Shaping a minibinder for a plant dynein light chain

The starting design is a 65-residue minibinder that lays two of its strands against strands of its target, a dynein light chain from rosids. Every verdict on binding here comes from a prediction, and the structures too are computed rather than measured.

Target sequence: MEKALKLIEKESQGQGQAMQIFQNQQQREPQDQIKLAATAITLNVRLRSSDMPAHMQNHALHYTRSLIDSPLQPPPNPKTRPNPTHLARALKKEFDSVYGPAWHCVVGTSFGSFVTHSAGGFVYFSVDSLSVLLFKTEVQLVPEPQPPQEAKPSTLSLC

Starting design: LLRRRRLRRYELQVGGLRLTQPSGAEPEEVSVEVRESPDELTITVRFPDGDFAVLVLDRDAAFAQ

In silico complex, binder last:
Amino acid sequence: MEKALKLIEKESQGQGQAMQIFQNQQQREPQDQIKLAATAITLNVRLRSSDMPAHMQNHALHYTRSLIDSPLQPPPNPKTRPNPTHLARALKKEFDSVYGPAWHCVVGTSFGSFVTHSAGGFVYFSVDSLSVLLFKTEVQLVPEPQPPQEAKPSTLSLC
Amino acid sequence: LLRRRRLRRYELQVGGLRLTQPSGAEPEEVSVEVRESPDELTITVRFPDGDFAVLVLDRDAAFAQ
């Protein structure tokens, strides 16, 4: 069940020293990884995979745990239930606000995924029985539909 | 805007994400709800065993390209 993740080409690079190309070693302090692991343990969170600066991962973990443990707006009625949509929306909005657009968030109990993301903009972790995937893509405006005929071959190539 | 569908085989590709059925599972019917607004795309997938996935995507970036 655990390897229900369809990350077939996740670069099979456990956190070991596999990434020689990324080894501008000064950027990844071993102490940052130790602190992040300690944070995950303290918050009872399991970091599964990431390509994200440690402080941003720390932010995601703390923010998520806080929302789950202490919802911003307690409902007037105690028959409240967790709302994974609100969690996903809150995480996305927080990261858009602090780090700039465009972030996306998936929250669920089970799913397989493959993600194309901006460099340094990906974290995947579990909180209680929920899996959380937070990732960034480049902001691109969706153009209005254009008739294909206007895309006449640019017959002109002026080099 | 809200749309619902039941699918026997699912694979969602949105905003650089591909969401699929867990590995090794045979095709099964899932329920997919899509709620669209100017800013966000919210997709809720419910599986027959009670599992689920909720996607909140930036609408502009999700449809880029």

Along the binder's fifth strand, Phe52, Val54 and Val56 form backbone hydrogen bonds with target Thr109, Val107 and Cys105, while their side chains lean on a target helix. In and just before the second strand, binder Gly16, Arg18 and Thr20 pair with the backbone of target Thr116, Phe114 and Gly112. Binder Glu40 and Asp58 add salt bridges to the helix. Each step makes replacements in the running best, initially this design.

Step 1. Is the binder with Q65E predicted to be weaker or stronger?

Result: Neither. Gln65, the binder's last residue, only grazes target Gln140, and glutamate finds no lasting partner. Binder Leu17 picks up a contact with target Val115, but the chain end itself seems to contribute little. Gln65 stays.

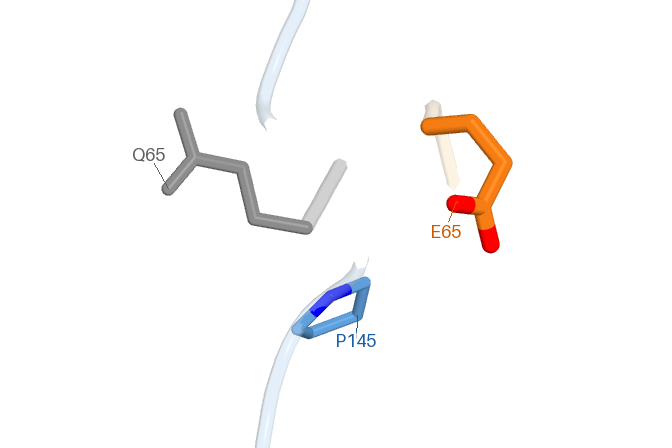
Q65E near target Pro145, with the old binder overlaid on the new pose, the old side chain in gray, the new in orange and the target in blue. The close-ups each come from a single predicted structure, whose polar contacts are dashed; the description keeps to bonds found in a majority of the models.

Step 2. Could D51S weaken the interaction with the target?

Result: Unlikely; predicted binding stays similar. Binder Asp51 hydrogen-bonds to Thr109 and rests against Ser110 in a target loop, whereas the shorter serine merely brushes Thr109. Those contacts appear dispensable in this design, but serine brings no gain and is not kept.

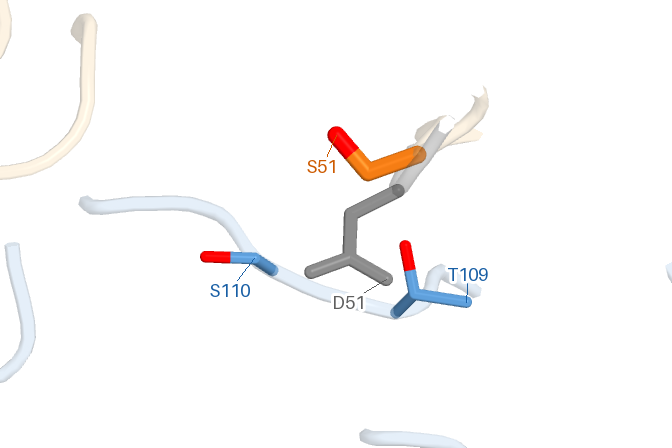
D51S beside target Thr109 and Ser110.

Step 3. What is the expected binding outcome of F52R relative to the running best?

Result: Likely impaired. Binder Phe52 lies against target Pro84, Gly108 and Thr109, where helix meets sheet. Arginine keeps the Pro84 contact and the backbone pairing with Thr109 but loses the other packing, and the pose shifts. A flexible, charged chain is probably a poor substitute for a flat nonpolar ring here, and Phe52 remains.

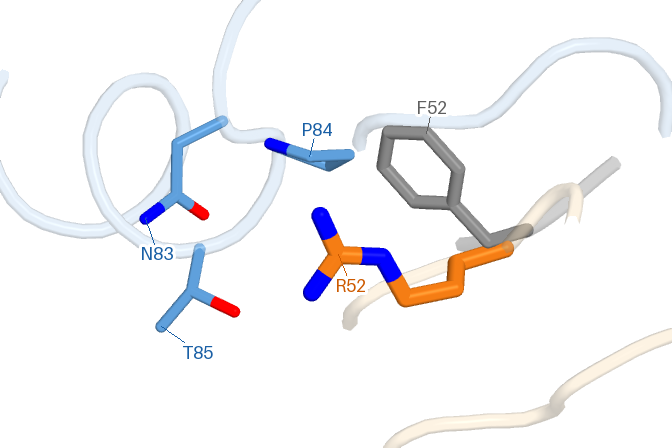
F52R with target Asn83, Pro84 and Thr85, the old binder overlaid on the new pose.

Step 4. Can the R18K/D51S variant out-bind the running best?

Result: No, it is predicted to tie. Lysine at binder position 18 preserves both the backbone bond and the packing with target Phe114, plausibly because it shares arginine's long hydrocarbon stem. Binder Ser51 again only skims the target loop. Neither replacement is carried forward.

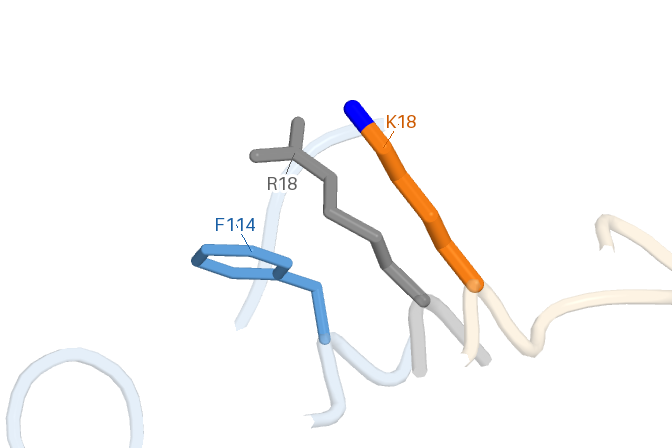
R18K against target Phe114.

Step 5. After E40Y/A53T, does the binder bind the target more or less avidly?

Result: Apparently neither; modelled binding looks unchanged. Binder Tyr40 gives up glutamate's salt bridges to target Arg89 and Lys93 and lies along Arg89 and Lys92. Binder Thr53 still touches target Phe111 and adds a hydrogen bond to the backbone of Ser110. The pose shifts, with binder Pro22 also reaching Phe111. The new contacts yield no net benefit, and the pair is dropped.

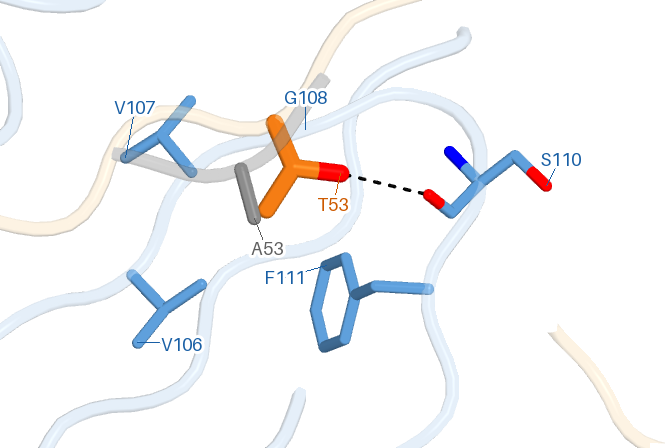
A53T among target Val106, Gly108, Ser110 and Phe111.

Step 6. What is the predicted effect of D58M on binding?

Result: Negative. Binder Asp58 forms a salt bridge with target Lys92, touches Ala102 and hydrogen-bonds through its backbone to His104. With methionine, the binder cannot be placed reliably. Removing the charge should ease repulsion from nearby target Asp96, so the loss suggests that aspartate's favorable contacts outweigh that repulsion. Asp58 stays.

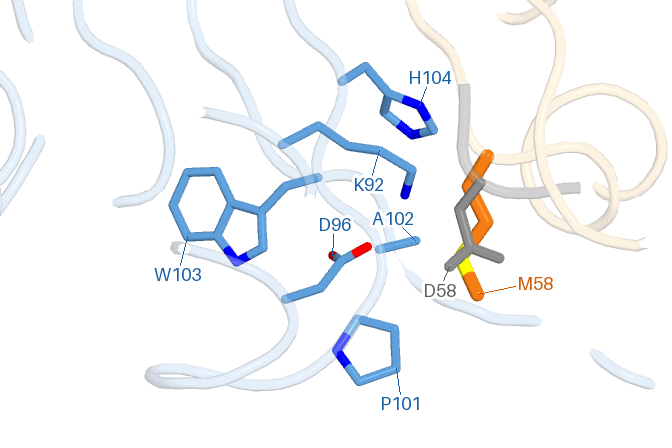
D58M with target Lys92, Asp96, Ala102 and His104.

Step 7. Is the binder with V56M/D58W expected to be weaker or stronger?

Result: Much weaker, by prediction. Compact binder Val56 sits against target Ala88 and Arg89, and both replacements add bulk along this helix while the salt bridge to target Lys92 is removed. Crowding is plausible, but no dependable pose emerges, and the blame cannot be divided between the two. Both are discarded.

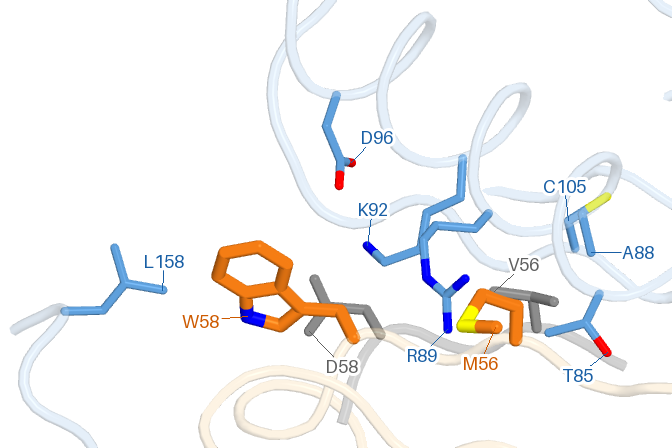
V56M/D58W with target Ala88, Arg89, Lys92, Asp96 and Cys105.

Step 8. Could E40Y alone weaken the interaction?

Result: Unlikely; it is expected to stay similar. Binder Tyr40 lies against target Arg89, Lys92 and Lys93. An aromatic ring can rest on the long stems of basic side chains, which may compensate for the lost salt bridges. The running best keeps Glu40.

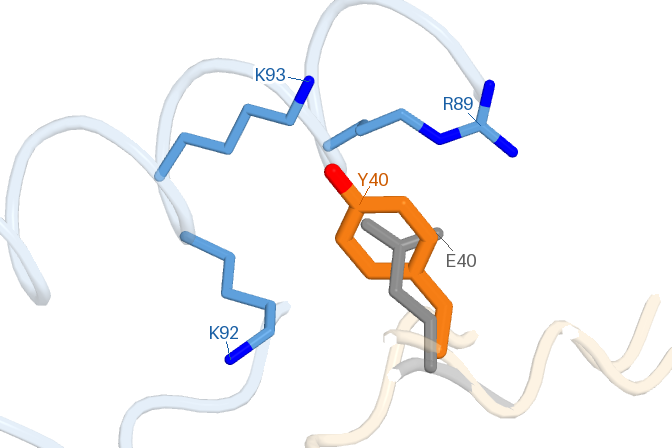
E40Y beside target Arg89, Lys92 and Lys93.

Step 9. How is G15L expected to bind relative to the running best?

Result: Likely comparably. Gly15, in a binder loop, makes only glancing contact with target Thr116, Phe135 and Thr137. Leucine reaches target His104 and the pose shifts. The added packing may be offset by the loss of glycine's flexibility, and leucine is not adopted.

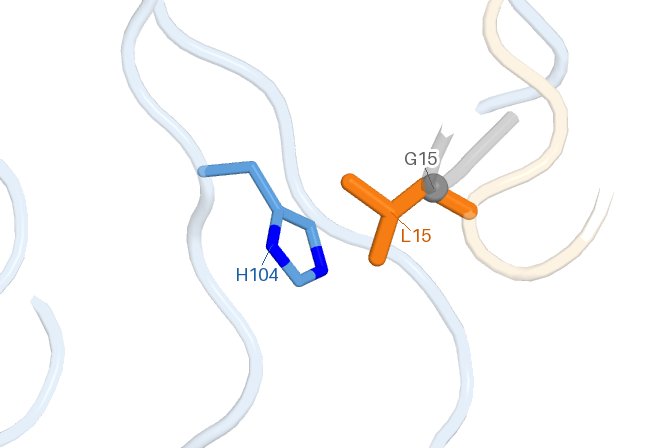
G15L next to target His104.

Step 10. Can the T20K variant out-bind the running best?

Result: No, the prediction is a tie. Binder Thr20 holds target Gly112 through a backbone hydrogen bond, which lysine preserves despite a shift in pose. The longer, charged side chain gains no contact of its own, and Thr20 remains.

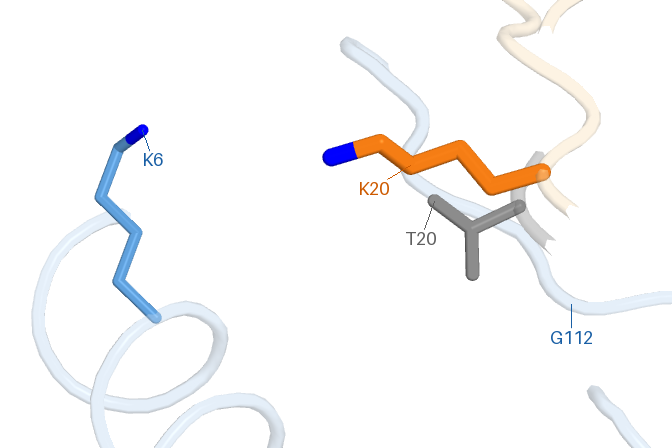
T20K with target Lys6 and Gly112.

Step 11. After T20S/A64V, does the binder hold the target more or less avidly?

Result: Neither, it seems; computed binding is about the same. Binder Ser20 keeps the backbone bond to target Gly112. In the binder's closing helix, Val64 loses alanine's contact with target Gln140, while binder Pro22 gains one with target Phe111. These changes may be minor or may cancel. The starting design is still the running best.

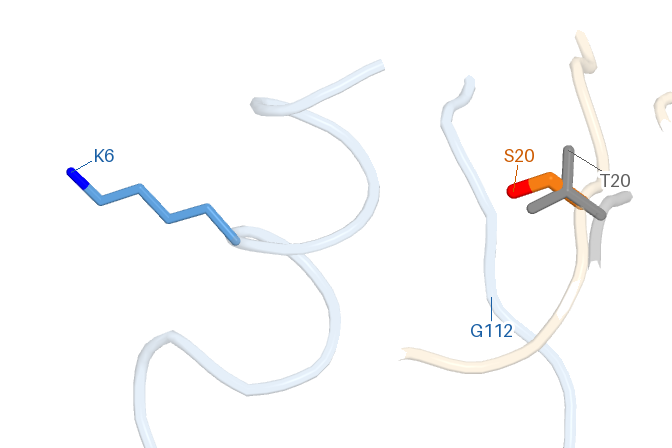
T20S with target Lys6 and Gly112.

Step 12. What is the computed effect of L19A/F52G on binding, in brief?

Result: Strongly negative. Alanine trims away most of binder Leu19, which touches target Phe111, and glycine removes the ring lying on target Pro84, Gly108 and Thr109. No trustworthy pose remains. Stripping nonpolar surface from both pairing strands is a likely cause, and glycine may also loosen its strand, though neither replacement is tested alone. Neither is kept.

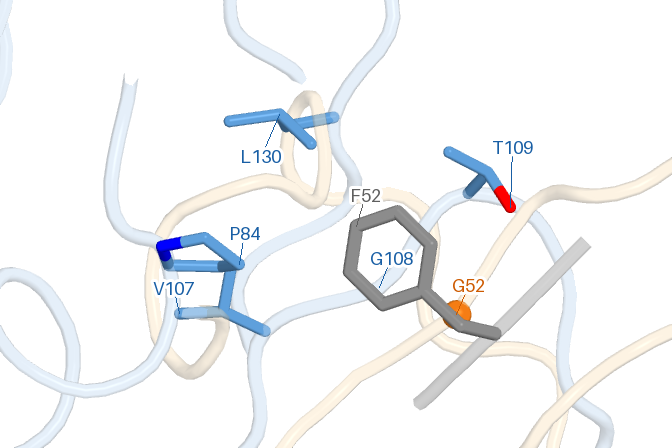
F52G overlaid on the earlier pose, with target Pro84, Gly108, Thr109 and Leu130.

Step 13. Is the binder with L17A modelled as weaker or stronger?

Result: Stronger, in the prediction. Binder Ala17 still touches target Phe135, as leucine does. Binder Val14 now reaches target His104 and Phe135, and binder Gly16 gains a further hydrogen bond to target Thr116. Binder Leu19 leaves target Phe111 and lies on Val106 and Ser113. The smaller side chain may let the neighboring residues settle closer. L17A joins the running best.

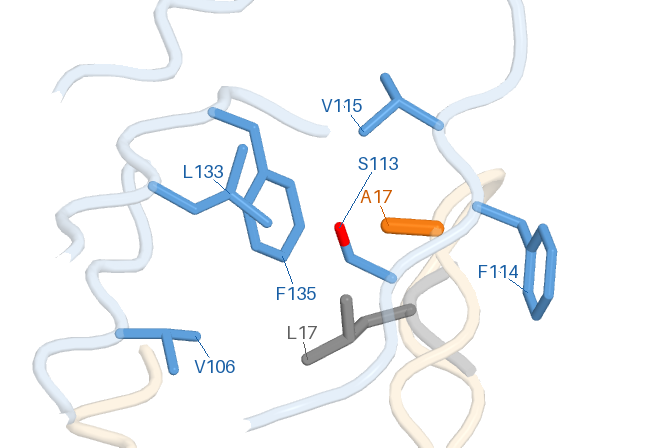
L17A among target Val106, Val115, Leu133 and Phe135.

Step 14. Could V14P/L19F weaken the interaction with the target?

Result: Yes, it is predicted to weaken it greatly. Binder Val14 and Leu19 both rest on the target's sheet in the running best, and the variant has no reliable placement. Proline, lacking a backbone NH, may disrupt the binder's first strand, while phenylalanine may be too large beside target Val106 and Ser113. Either could be responsible, and both are dropped.

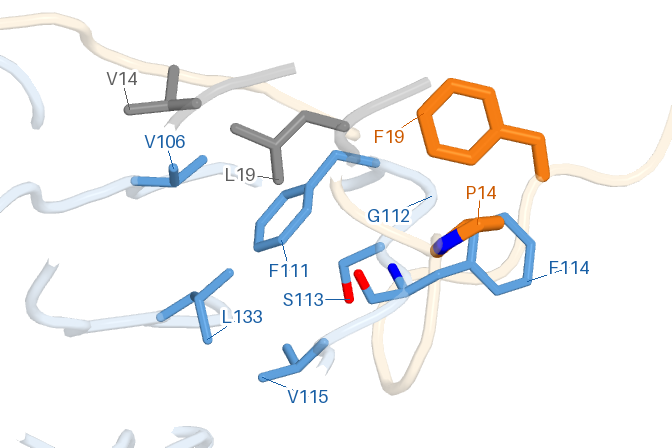
V14P/L19F overlaid on the earlier pose, with target Val106, Phe111, Ser113 and Leu133.

Step 15. What binding outcome is expected for Q21M/F63L relative to the running best?

Result: Likely much improved. Binder Gln21 hardly reaches target Gly112, whereas methionine settles against Phe111, a good match between a pliable nonpolar chain and an aromatic ring. The pose shifts and binder Phe52 gains target Leu130, although the contacts gained by binder Val14 and Gly16 in step 13 disappear. Binder position 63 has no lasting target contact with either side chain, which makes Met21 the more obvious contributor, but no variant separates them. Both are carried forward.

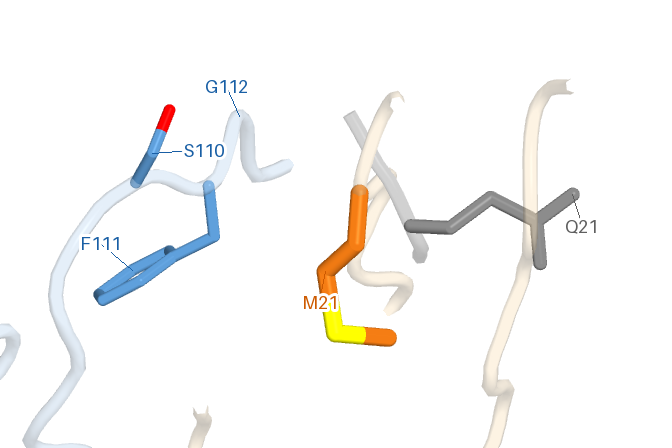
Q21M beside target Ser110, Phe111 and Gly112.

Step 16. Can the D51N variant out-bind the running best?

Result: No, it is predicted to fall short. Binder Asn51 keeps the hydrogen bond to target Thr109 and adds contact with Ser110, and binder Glu40 regains a salt bridge to target Lys93. However, the pose shifts and binder Phe52 loses target Leu130. Since uncharged serine is tolerated at position 51 in the starting design, this rearrangement seems a better explanation than charge alone. Asp51 stays.

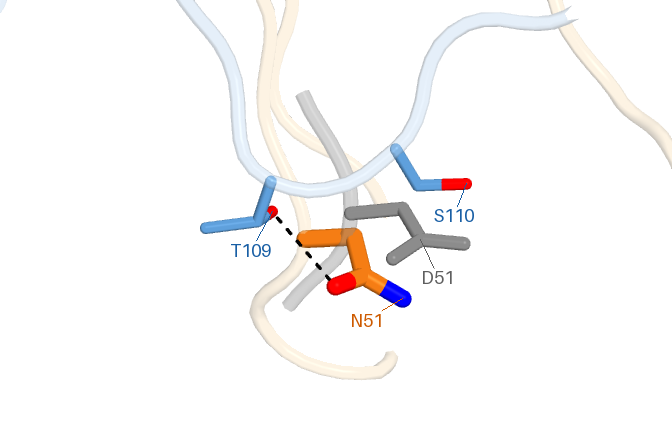
D51N with target Thr109 and Ser110, the old binder overlaid on the new pose.

Step 17. After D58E, does the binder bind more or less avidly?

Result: Far less avidly, the prediction suggests. Binder Glu58 touches target Lys92 but loses aspartate's salt bridge and its contacts with Ala102 and His104, while staying near the like charge of Asp96. In the shifted pose, binder Val56 loses its backbone bond to target Cys105, and binder Leu57 leaves target His104. One extra methylene appears enough to pry this end of the strand away. Asp58 is retained.

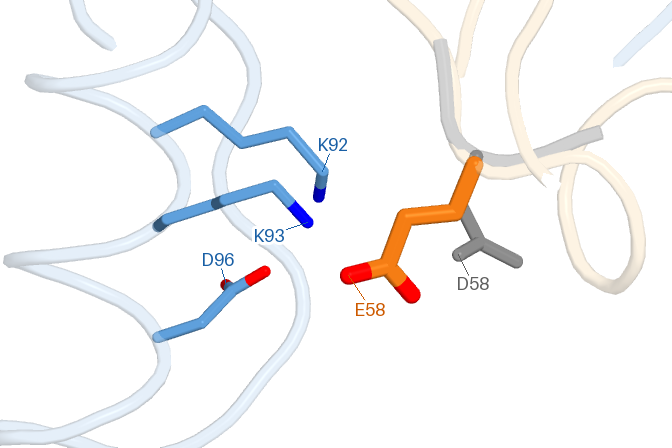
D58E with target Lys92, Lys93 and Asp96, the old binder overlaid on the new pose.

Step 18. What is the expected effect of T20S on binding?

Result: Negative. The backbone bond to target Gly112 survives, and binder Val14 and Gly16 recover contacts with target Phe135 and Thr116, but binder Phe52 again loses target Leu130. Serine is tolerated alongside A64V in step 11, so its cost seems to depend on the surrounding design; the contacts at position 20 do not explain it. Thr20 stays.

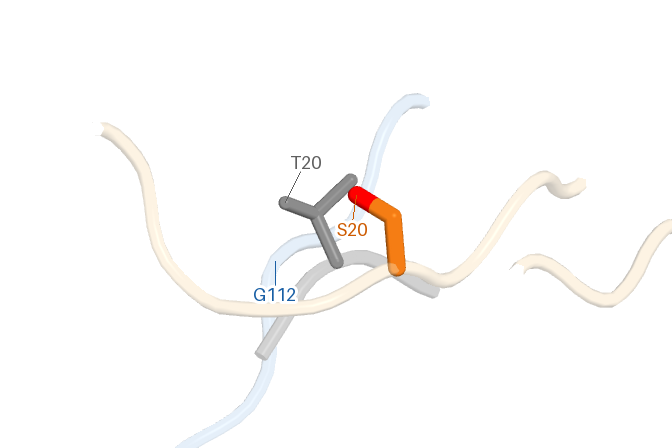
T20S opposite target Gly112.

The best design overall carries L17A/Q21M/F63L. It is predicted to bind far better than the start, with a confidently modelled interface.

Final design: LLRRRRLRRYELQVGGARLTMPSGAEPEEVSVEVRESPDELTITVRFPDGDFAVLVLDRDAALAQ

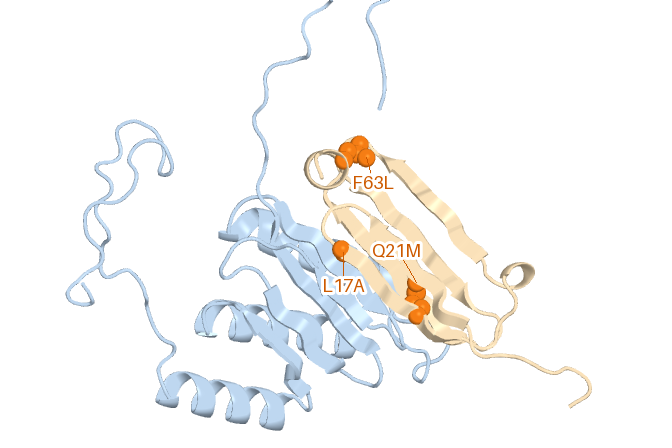
The final complex, with the target in pale blue, the binder in pale orange and the side chains that differ from the start as orange spheres.

The predictions favor a binder that pairs backbones with two stretches of this target: binder positions 16, 18 and 20 with target Thr116, Phe114 and Gly112, and positions 52, 54 and 56 with target Thr109, Val107 and Cys105. On the binder's second strand they favor a small alanine at 17 against target Phe135, with leucine retained at 19 and a nonpolar methionine at 21 against target Phe111, the last tested only together with binder Leu63. On the fifth strand they favor an aromatic ring at 52, ideally reaching target Leu130, and a short aspartate at 58 facing target Lys92, with compact valines retained between them.

Binder positions 15, 18, 40 and 65 accept the alternatives tried, while tolerance at 20 and 51 in one design is no guarantee in the next. The changes to avoid, by these predictions, are arginine at 52 and a longer side chain at 58, even one of the same charge, along with the combinations that strip 19 and 52, enlarge 56 and 58, or join proline at 14 with a bulky ring at 19.